Edits to a minibinder against a HypC/HybG/HupF family chaperone

The target was a HypC/HybG/HupF family hydrogenase formation chaperone from Eubacteriales.

Target sequence: MCLGVPVKVLLVDRNDNVAIVDNSGVELRVNISLLSEVSVGEYVMIHAGFAIGKVDLAEARESLKVWKEFIEYVSTYES

Starting binder sequence: NRAERLVELFIELVRLMRKMGYEFSDEELRVIDLVISLGLNLVERGGEEKDVVDLGKAFFFSETPEEALEILREIAERNGLSDVYDEVVAQ

All structures and outcomes described here were computed, and none was measured in an experiment.

1. The first edit was K50R, and predicted binding held at about the same level. In the binder's third helix, K50 had rested against target Y77, whereas arginine only grazed that ring. Both side chains are long and positively charged, which may explain the indifference. The starting design remained the template, the best design so far and the basis for the next edit.

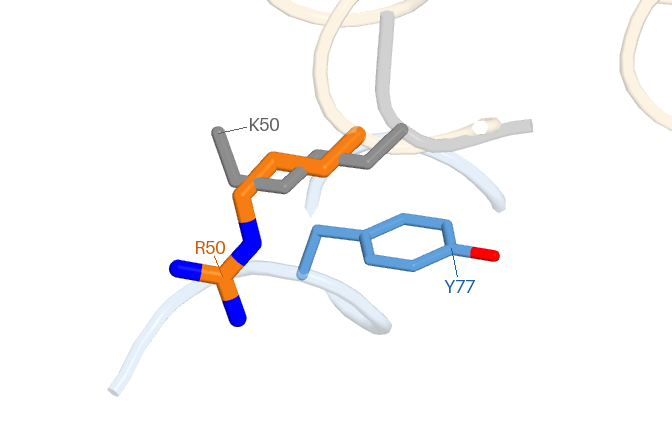
K50R beside target Y77, with the old side chain in gray, the new one in orange and the target's residues in blue. In every panel, a dashed line is a polar contact in that particular model; some don't hold up in repeat predictions, and the text doesn't count them.

2. L6P strengthened predicted binding to the target. Proline lay against target Y73, as leucine had, while binder R2 lost its contact with Y73 and binder K19 its salt bridge to target E62. These changes did not explain the gain. Proline usually disrupts helices, although it is better tolerated near their beginning, where this one sat in the first helix. The variant became the template.

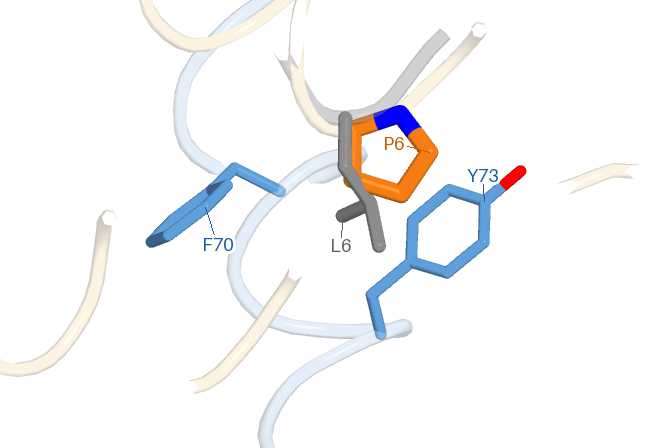
L6P with target F70 and Y73.

3. L13H/G56P was expected to improve binding. In the first helix, L13 had packed against target V66, W67 and F70. Histidine kept W67 and formed a hydrogen bond to the backbone of target L3. In the third helix, proline settled against F70, which glycine had hardly reached. The edits may have been complementary, one supplying a polar anchor and the other covering the ring that leucine had left, but neither was tested alone. Both were carried forward.

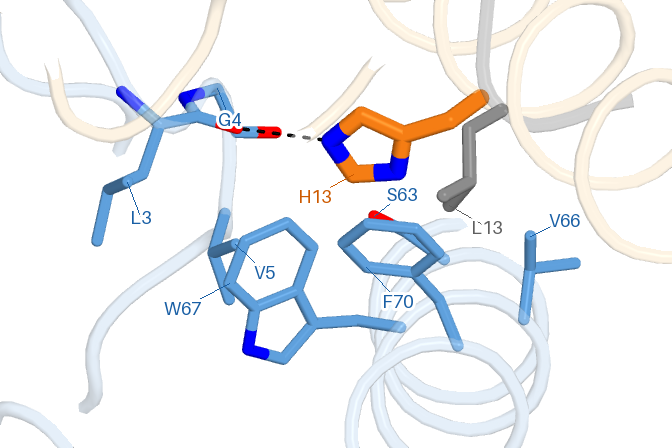
L13H among target L3, G4, V66, W67 and F70.

4. In the model, P6F appeared to impair binding severely. Binder P6 had packed against target Y73, and with phenylalanine there the complex could not be placed reliably. Since both leucine and proline had been accommodated, the large aromatic ring may have been too bulky for this spot. The template kept P6.

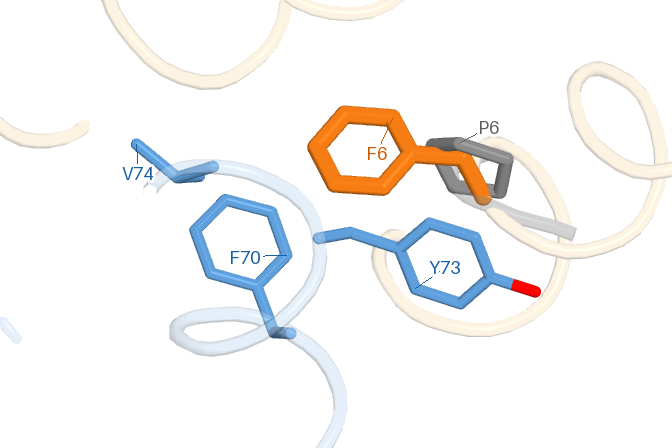
P6F near target F70, Y73 and V74.

5. Against the template, the M20L/F60L variant lost heavily on predicted affinity and had no dependable binding mode. Binder M20 had reached target P6, M45, V55 and S63. Binder F60 had packed against target L3, W67 and F70, with a backbone hydrogen bond to M1. Leucine is hydrophobic too, but has less reach than methionine and less surface than phenylalanine, so either site might have been poorly filled. Neither edit was kept.

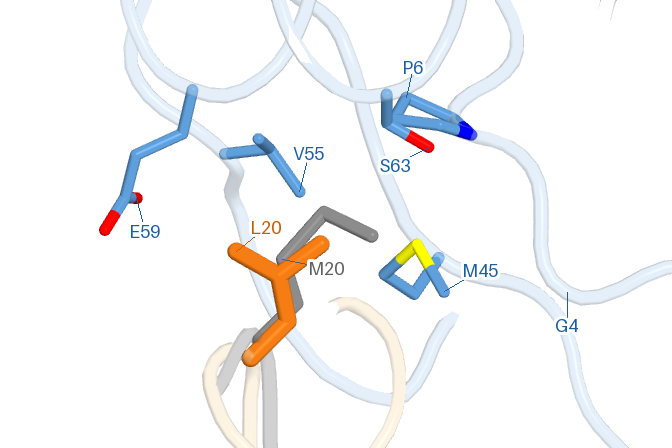
M20L with target P6, M45, V55, E59 and S63.

6. Adding K50R to the current template made predicted binding essentially no different. This time arginine packed against target Y77, as lysine had, and also hydrogen bonded to its backbone. The extra bond brought no clear benefit, perhaps because water competes readily for polar groups near the end of a chain. K50 stayed.

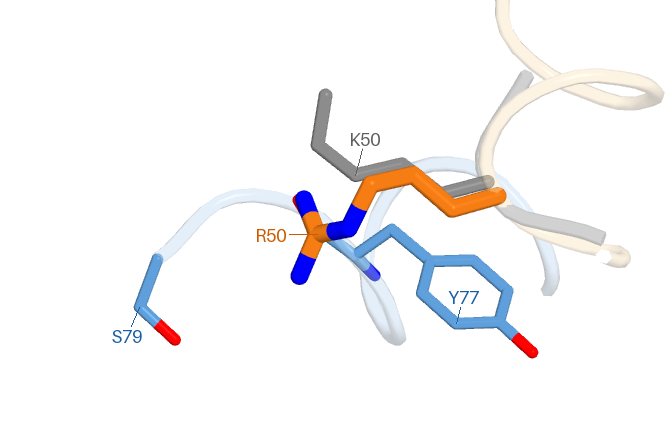
K50R near target Y77 and S79.

7. Next came L16M/M17I, for which predicted binding worsened sharply. In the binder's first helix, L16 had contacted target E62, S63 and V66, and M17 had touched target G4. The variant gave no trustworthy complex. Isoleucine branches close to the backbone and might fit poorly where flexible methionine approached the target's N-terminal loop, but the edit at 16 could also have been responsible. Both were dropped.

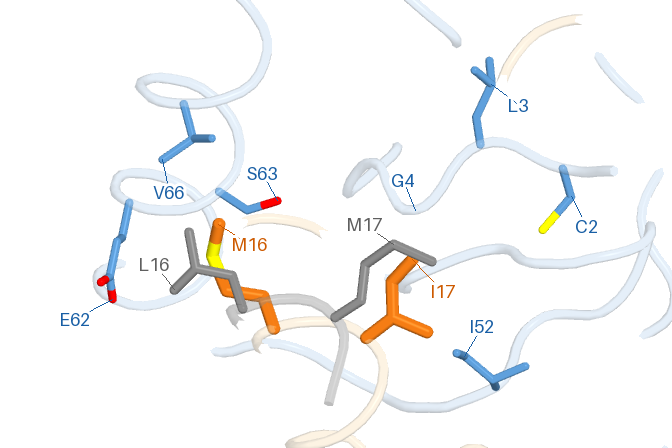
L16M/M17I with target L3, G4, E62, S63 and V66.

8. R15M/E49D weakened predicted binding to the target. Methionine, being uncharged, gave up the salt bridge from binder R15 to target E62 and found no lasting replacement. At binder position 49, the shorter aspartate kept the hydrogen bond and packing with target Y77 but no longer reached Y73. Either loss could have contributed, and the template was unchanged.

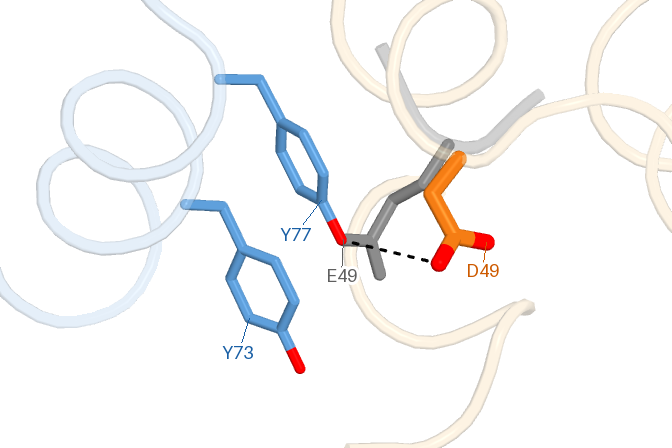
E49D beside target Y73 and Y77.

9. V53Y was expected to weaken binding greatly. Binder V53 had nestled among target Y73, V74 and Y77, and the tyrosine variant could not be positioned with confidence. A compact hydrophobic side chain probably let the third helix lie close to the target's C-terminal helix, leaving little room for another ring. V53 was retained.

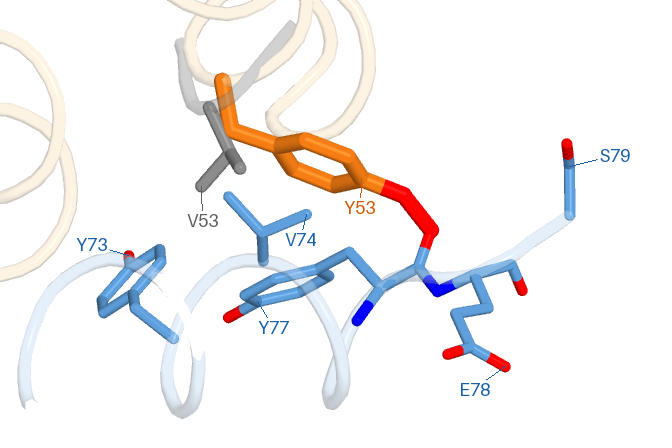
V53Y among target Y73, V74, Y77 and E78.

10. P6R/E12L/Y22L appeared to impair modelled binding badly, leaving no reliable complex. Binder P6 had contacted target Y73, E12 had packed against target V66 close to the like-charged E62, and Y22 had lain against target C2. Removing the charge repulsion might have been helpful, but it came with a long cationic residue at 6 and the loss of a ring at 22. The effects could not be separated, and all three edits were discarded.

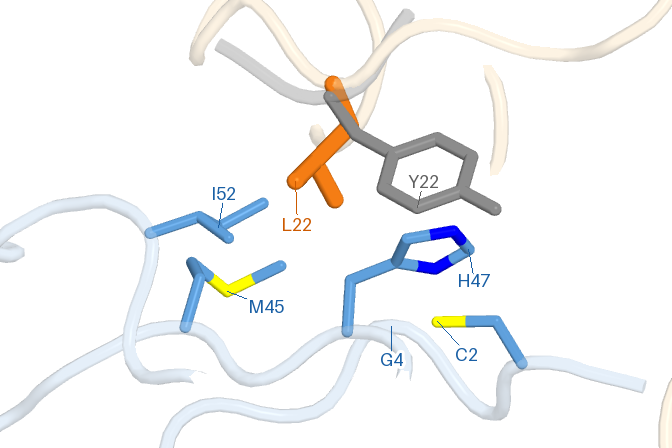
Y22L, with the variant laid onto the earlier design's pose, near target C2, G4, M45, H47 and I52.

11. Compared with the template, L9Q/E49L lost by a wide margin on predicted affinity, and its placement on the target was uncertain. Binder L9 had packed against target E69, F70 and Y73, a largely aromatic surface that a polar amide would probably suit less well. Leucine at 49 also removed the group that had hydrogen bonded to target Y77. With the blame unresolved, neither edit was adopted.

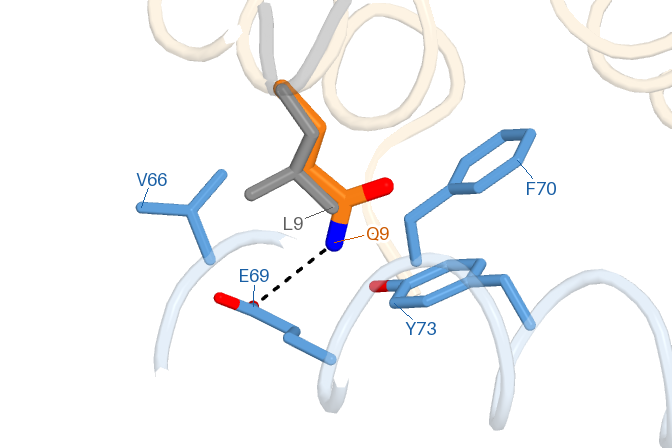
L9Q with target V66, E69, F70 and Y73.

12. Adding E49I/T64S made predicted binding tighter. Isoleucine kept the packing against target Y73 and Y77 without glutamate's hydrogen bond. Binder N1 gained a hydrogen bond to Y77, while binder V53 lost contact with it. In the loop, S64 only brushed target M1, as threonine had. A nonpolar side chain plausibly suited the tyrosine faces, though the leucine variant in step 11 showed that this was no guarantee, and T64S may have contributed. This became the template.

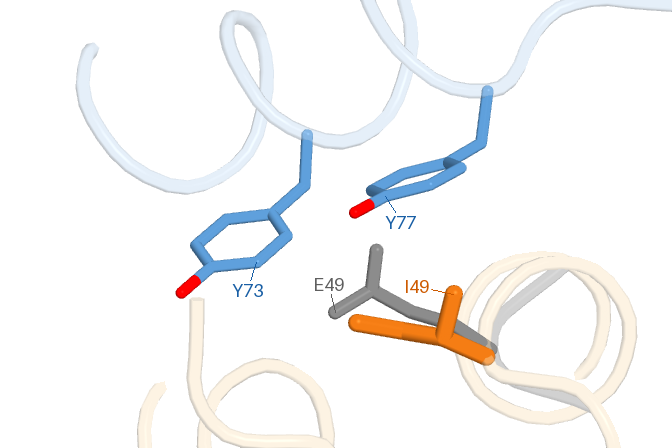
E49I beside target Y73 and Y77.

13. The next edits were R15K/F61M, and predicted binding became much worse. Lysine kept the positive charge but not the salt bridge to target E62. Binder F61 had packed against target L3 and W67, whereas methionine left both and merely skimmed M1. A broad, rigid ring seemed the better match for that hydrophobic patch, although the lost salt bridge confounded the comparison. The template stood.

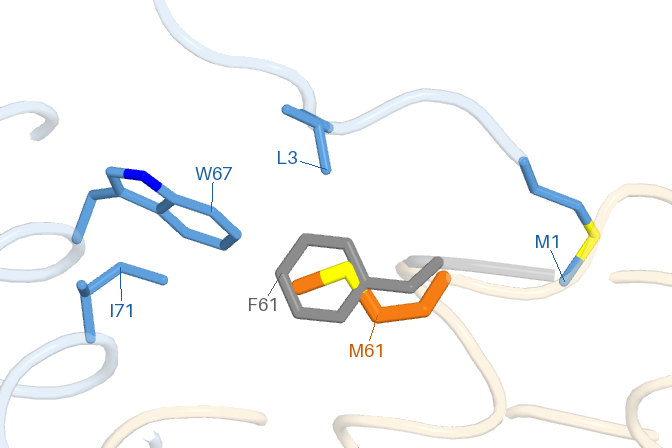
F61M with target M1, L3, W67 and I71.

14. F60I/F61D greatly weakened predicted binding, and no credible complex emerged. Both binder phenylalanines had packed against target L3 and W67, with F60 also reaching F70 and bonding to the backbone of M1. The edits removed both rings and introduced a charge that would be costly to bury, a likely explanation for the loss. Both phenylalanines stayed.

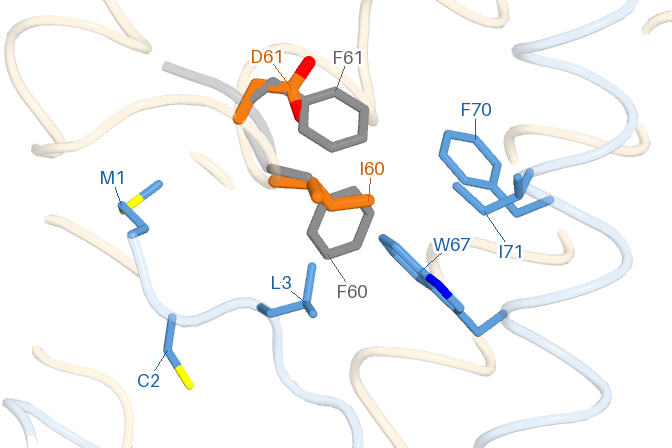
F60I/F61D with target M1, L3, W67 and F70.

15. P6T/H13L was expected to weaken binding drastically. The variant had no well-defined position on the target. Binder P6 had contacted target Y73, and H13 had combined packing on target W67 with a hydrogen bond to the L3 backbone, which a leucine side chain cannot make. Yet leucine at 13 had been compatible with the earliest designs, so threonine at 6, or the combination with P56, may have mattered too. The edits were not kept.

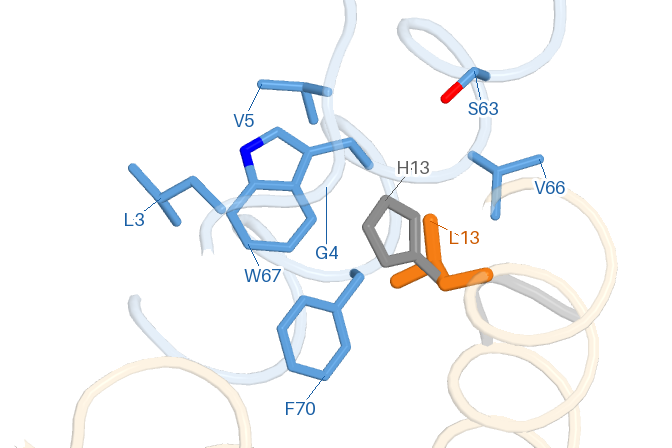
H13L among target L3, G4, V66, W67 and F70.

16. V53F/K57V appeared in the predictions to impair binding severely, with no convincing arrangement of the two chains. Binder V53 had packed against target Y73 and V74, and K57 against V74. The result echoed step 9 and fitted the idea that position 53 lacked room for a ring, although shortening K57 could also have cost packing. The template did not change.

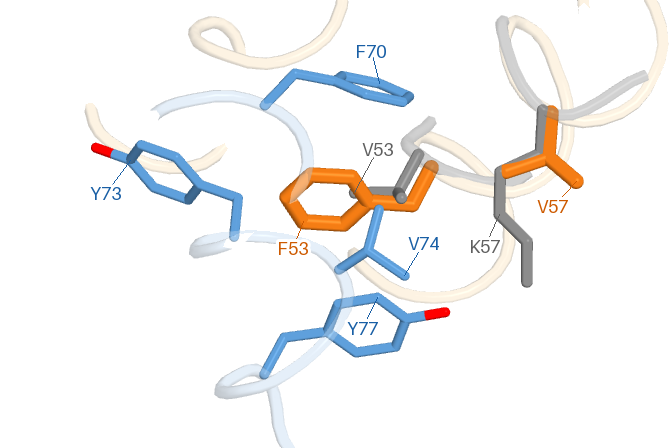
V53F/K57V with target F70, Y73, V74 and Y77.

17. Against the template, the L16F/D54N variant won on predicted affinity. Where leucine had touched target E62, S63 and V66, phenylalanine kept S63 and extended to target P6, M45, V55 and E59. Position 54 had no lasting target contact before or after. Binder L9 gained target V66, M17 gained L3, and K19 formed a salt bridge with E59. Binder M20 lost target P6, and both the N1 hydrogen bond and the R15 salt bridge disappeared, so neither was indispensable. The ring's reach into a hydrophobic patch was a plausible cause, though it was not isolated. Both edits entered the template.

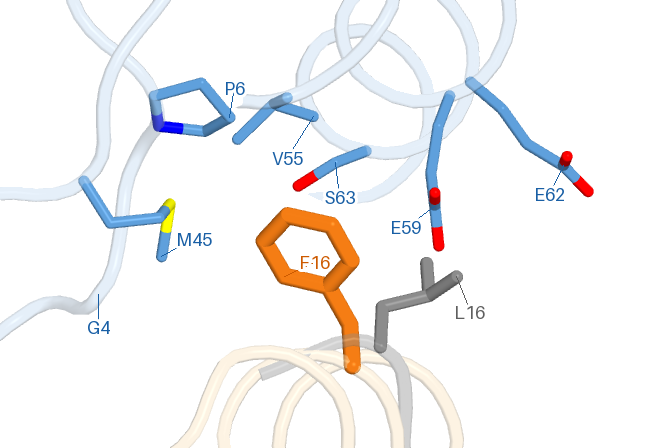
L16F with target P6, M45, V55, E59, E62 and S63.

18. Adding M20F/L40N/R45I made modelled binding tighter. Binder M20 had been touching only target M45 and V55, and phenylalanine covered these along with target P6, E59 and S63. Binder F16 withdrew from P6, M45 and V55 and gained E62, so the patch passed from one ring to the other. Positions 40 and 45, in the second helix, had no persistent target contacts in either form. Fuller packing at 20 may explain the gain, but indirect effects of the other edits could not be excluded. All three were carried forward.

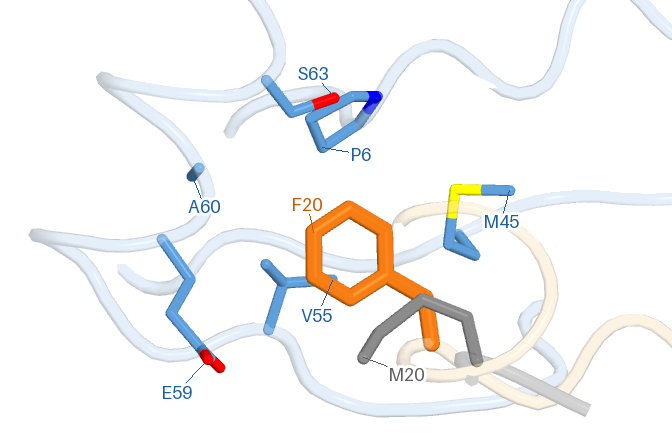
M20F with target P6, M45, V55, E59 and S63.

19. With E28P/F60W, predicted binding worsened greatly. Binder E28 had only grazed target M1, and proline made no regular contact. Tryptophan kept target W67 and F70 and gained C2, but lost L3 and the backbone hydrogen bond to M1. Binder M17 also lost its contact with C2. The larger ring may have displaced the target's N-terminus, although proline could have disturbed the binder's second helix. Neither edit was kept.

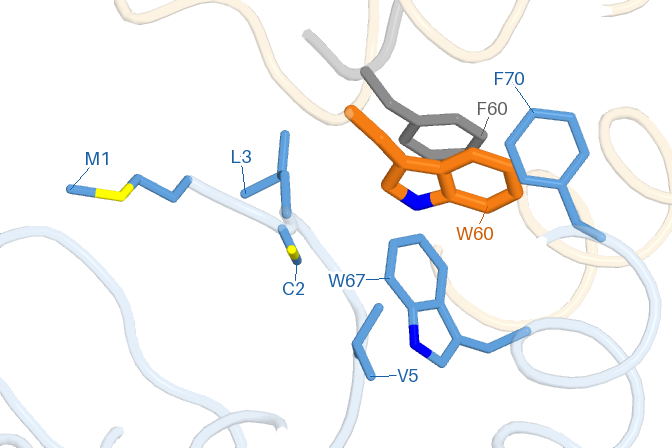
F60W with target M1, C2, L3, W67 and F70.

The best design overall was the template from step 18, carrying L6P, L13H, L16F, M20F, L40N, R45I, E49I, D54N, G56P and T64S. It was predicted to bind far better than the starting design, with a confidently modelled interface.

Final binder sequence: NRAERPVELFIEHVRFMRKFGYEFSDEELRVIDLVISLGNNLVEIGGEIKDVVNLPKAFFFSESPEEALEILREIAERNGLSDVYDEVVAQ

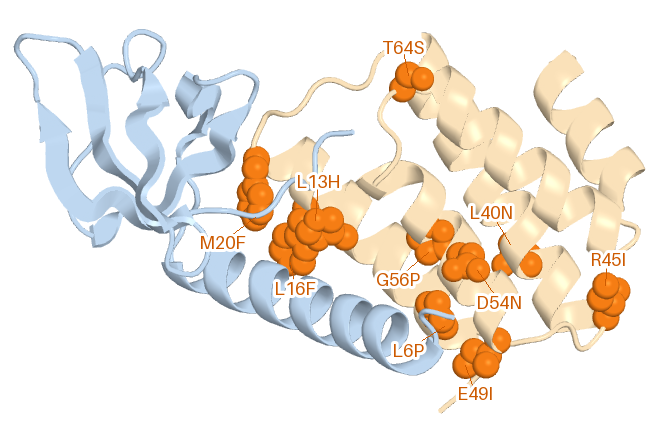
The whole final complex, with the target in pale blue, the binder in pale orange and the side chains that differ from the start as orange spheres.

The predictions favored a mostly hydrophobic interface built on the binder's first and third helices. Along the target's C-terminal helix, they favored compact or aliphatic side chains: P6 against Y73, L9 against V66, E69, F70 and Y73, I49 against Y73 and Y77, V53 against Y73 and V74, and P56 against F70. Phenylalanine was preferred at binder positions 60 and 61, over target L3 and W67, and at 16 and 20, with F20 covering target P6, M45 and V55. The target's N-terminal backbone took hydrogen bonds from the side chain of binder H13 and the backbones of F60 and S62, while M17 and Y22 packed alongside it.

Charge seemed secondary. Binder R5 and K19 paired with target E69 and E59, but improved designs sometimes lost salt bridges, and arginine at 50 offered no advantage. The predictions argued most directly against phenylalanine at 6 and tyrosine at 53. Less directly, because those edits always came with others, they also argued against a polar residue at 9 and against replacing either F60 or F61.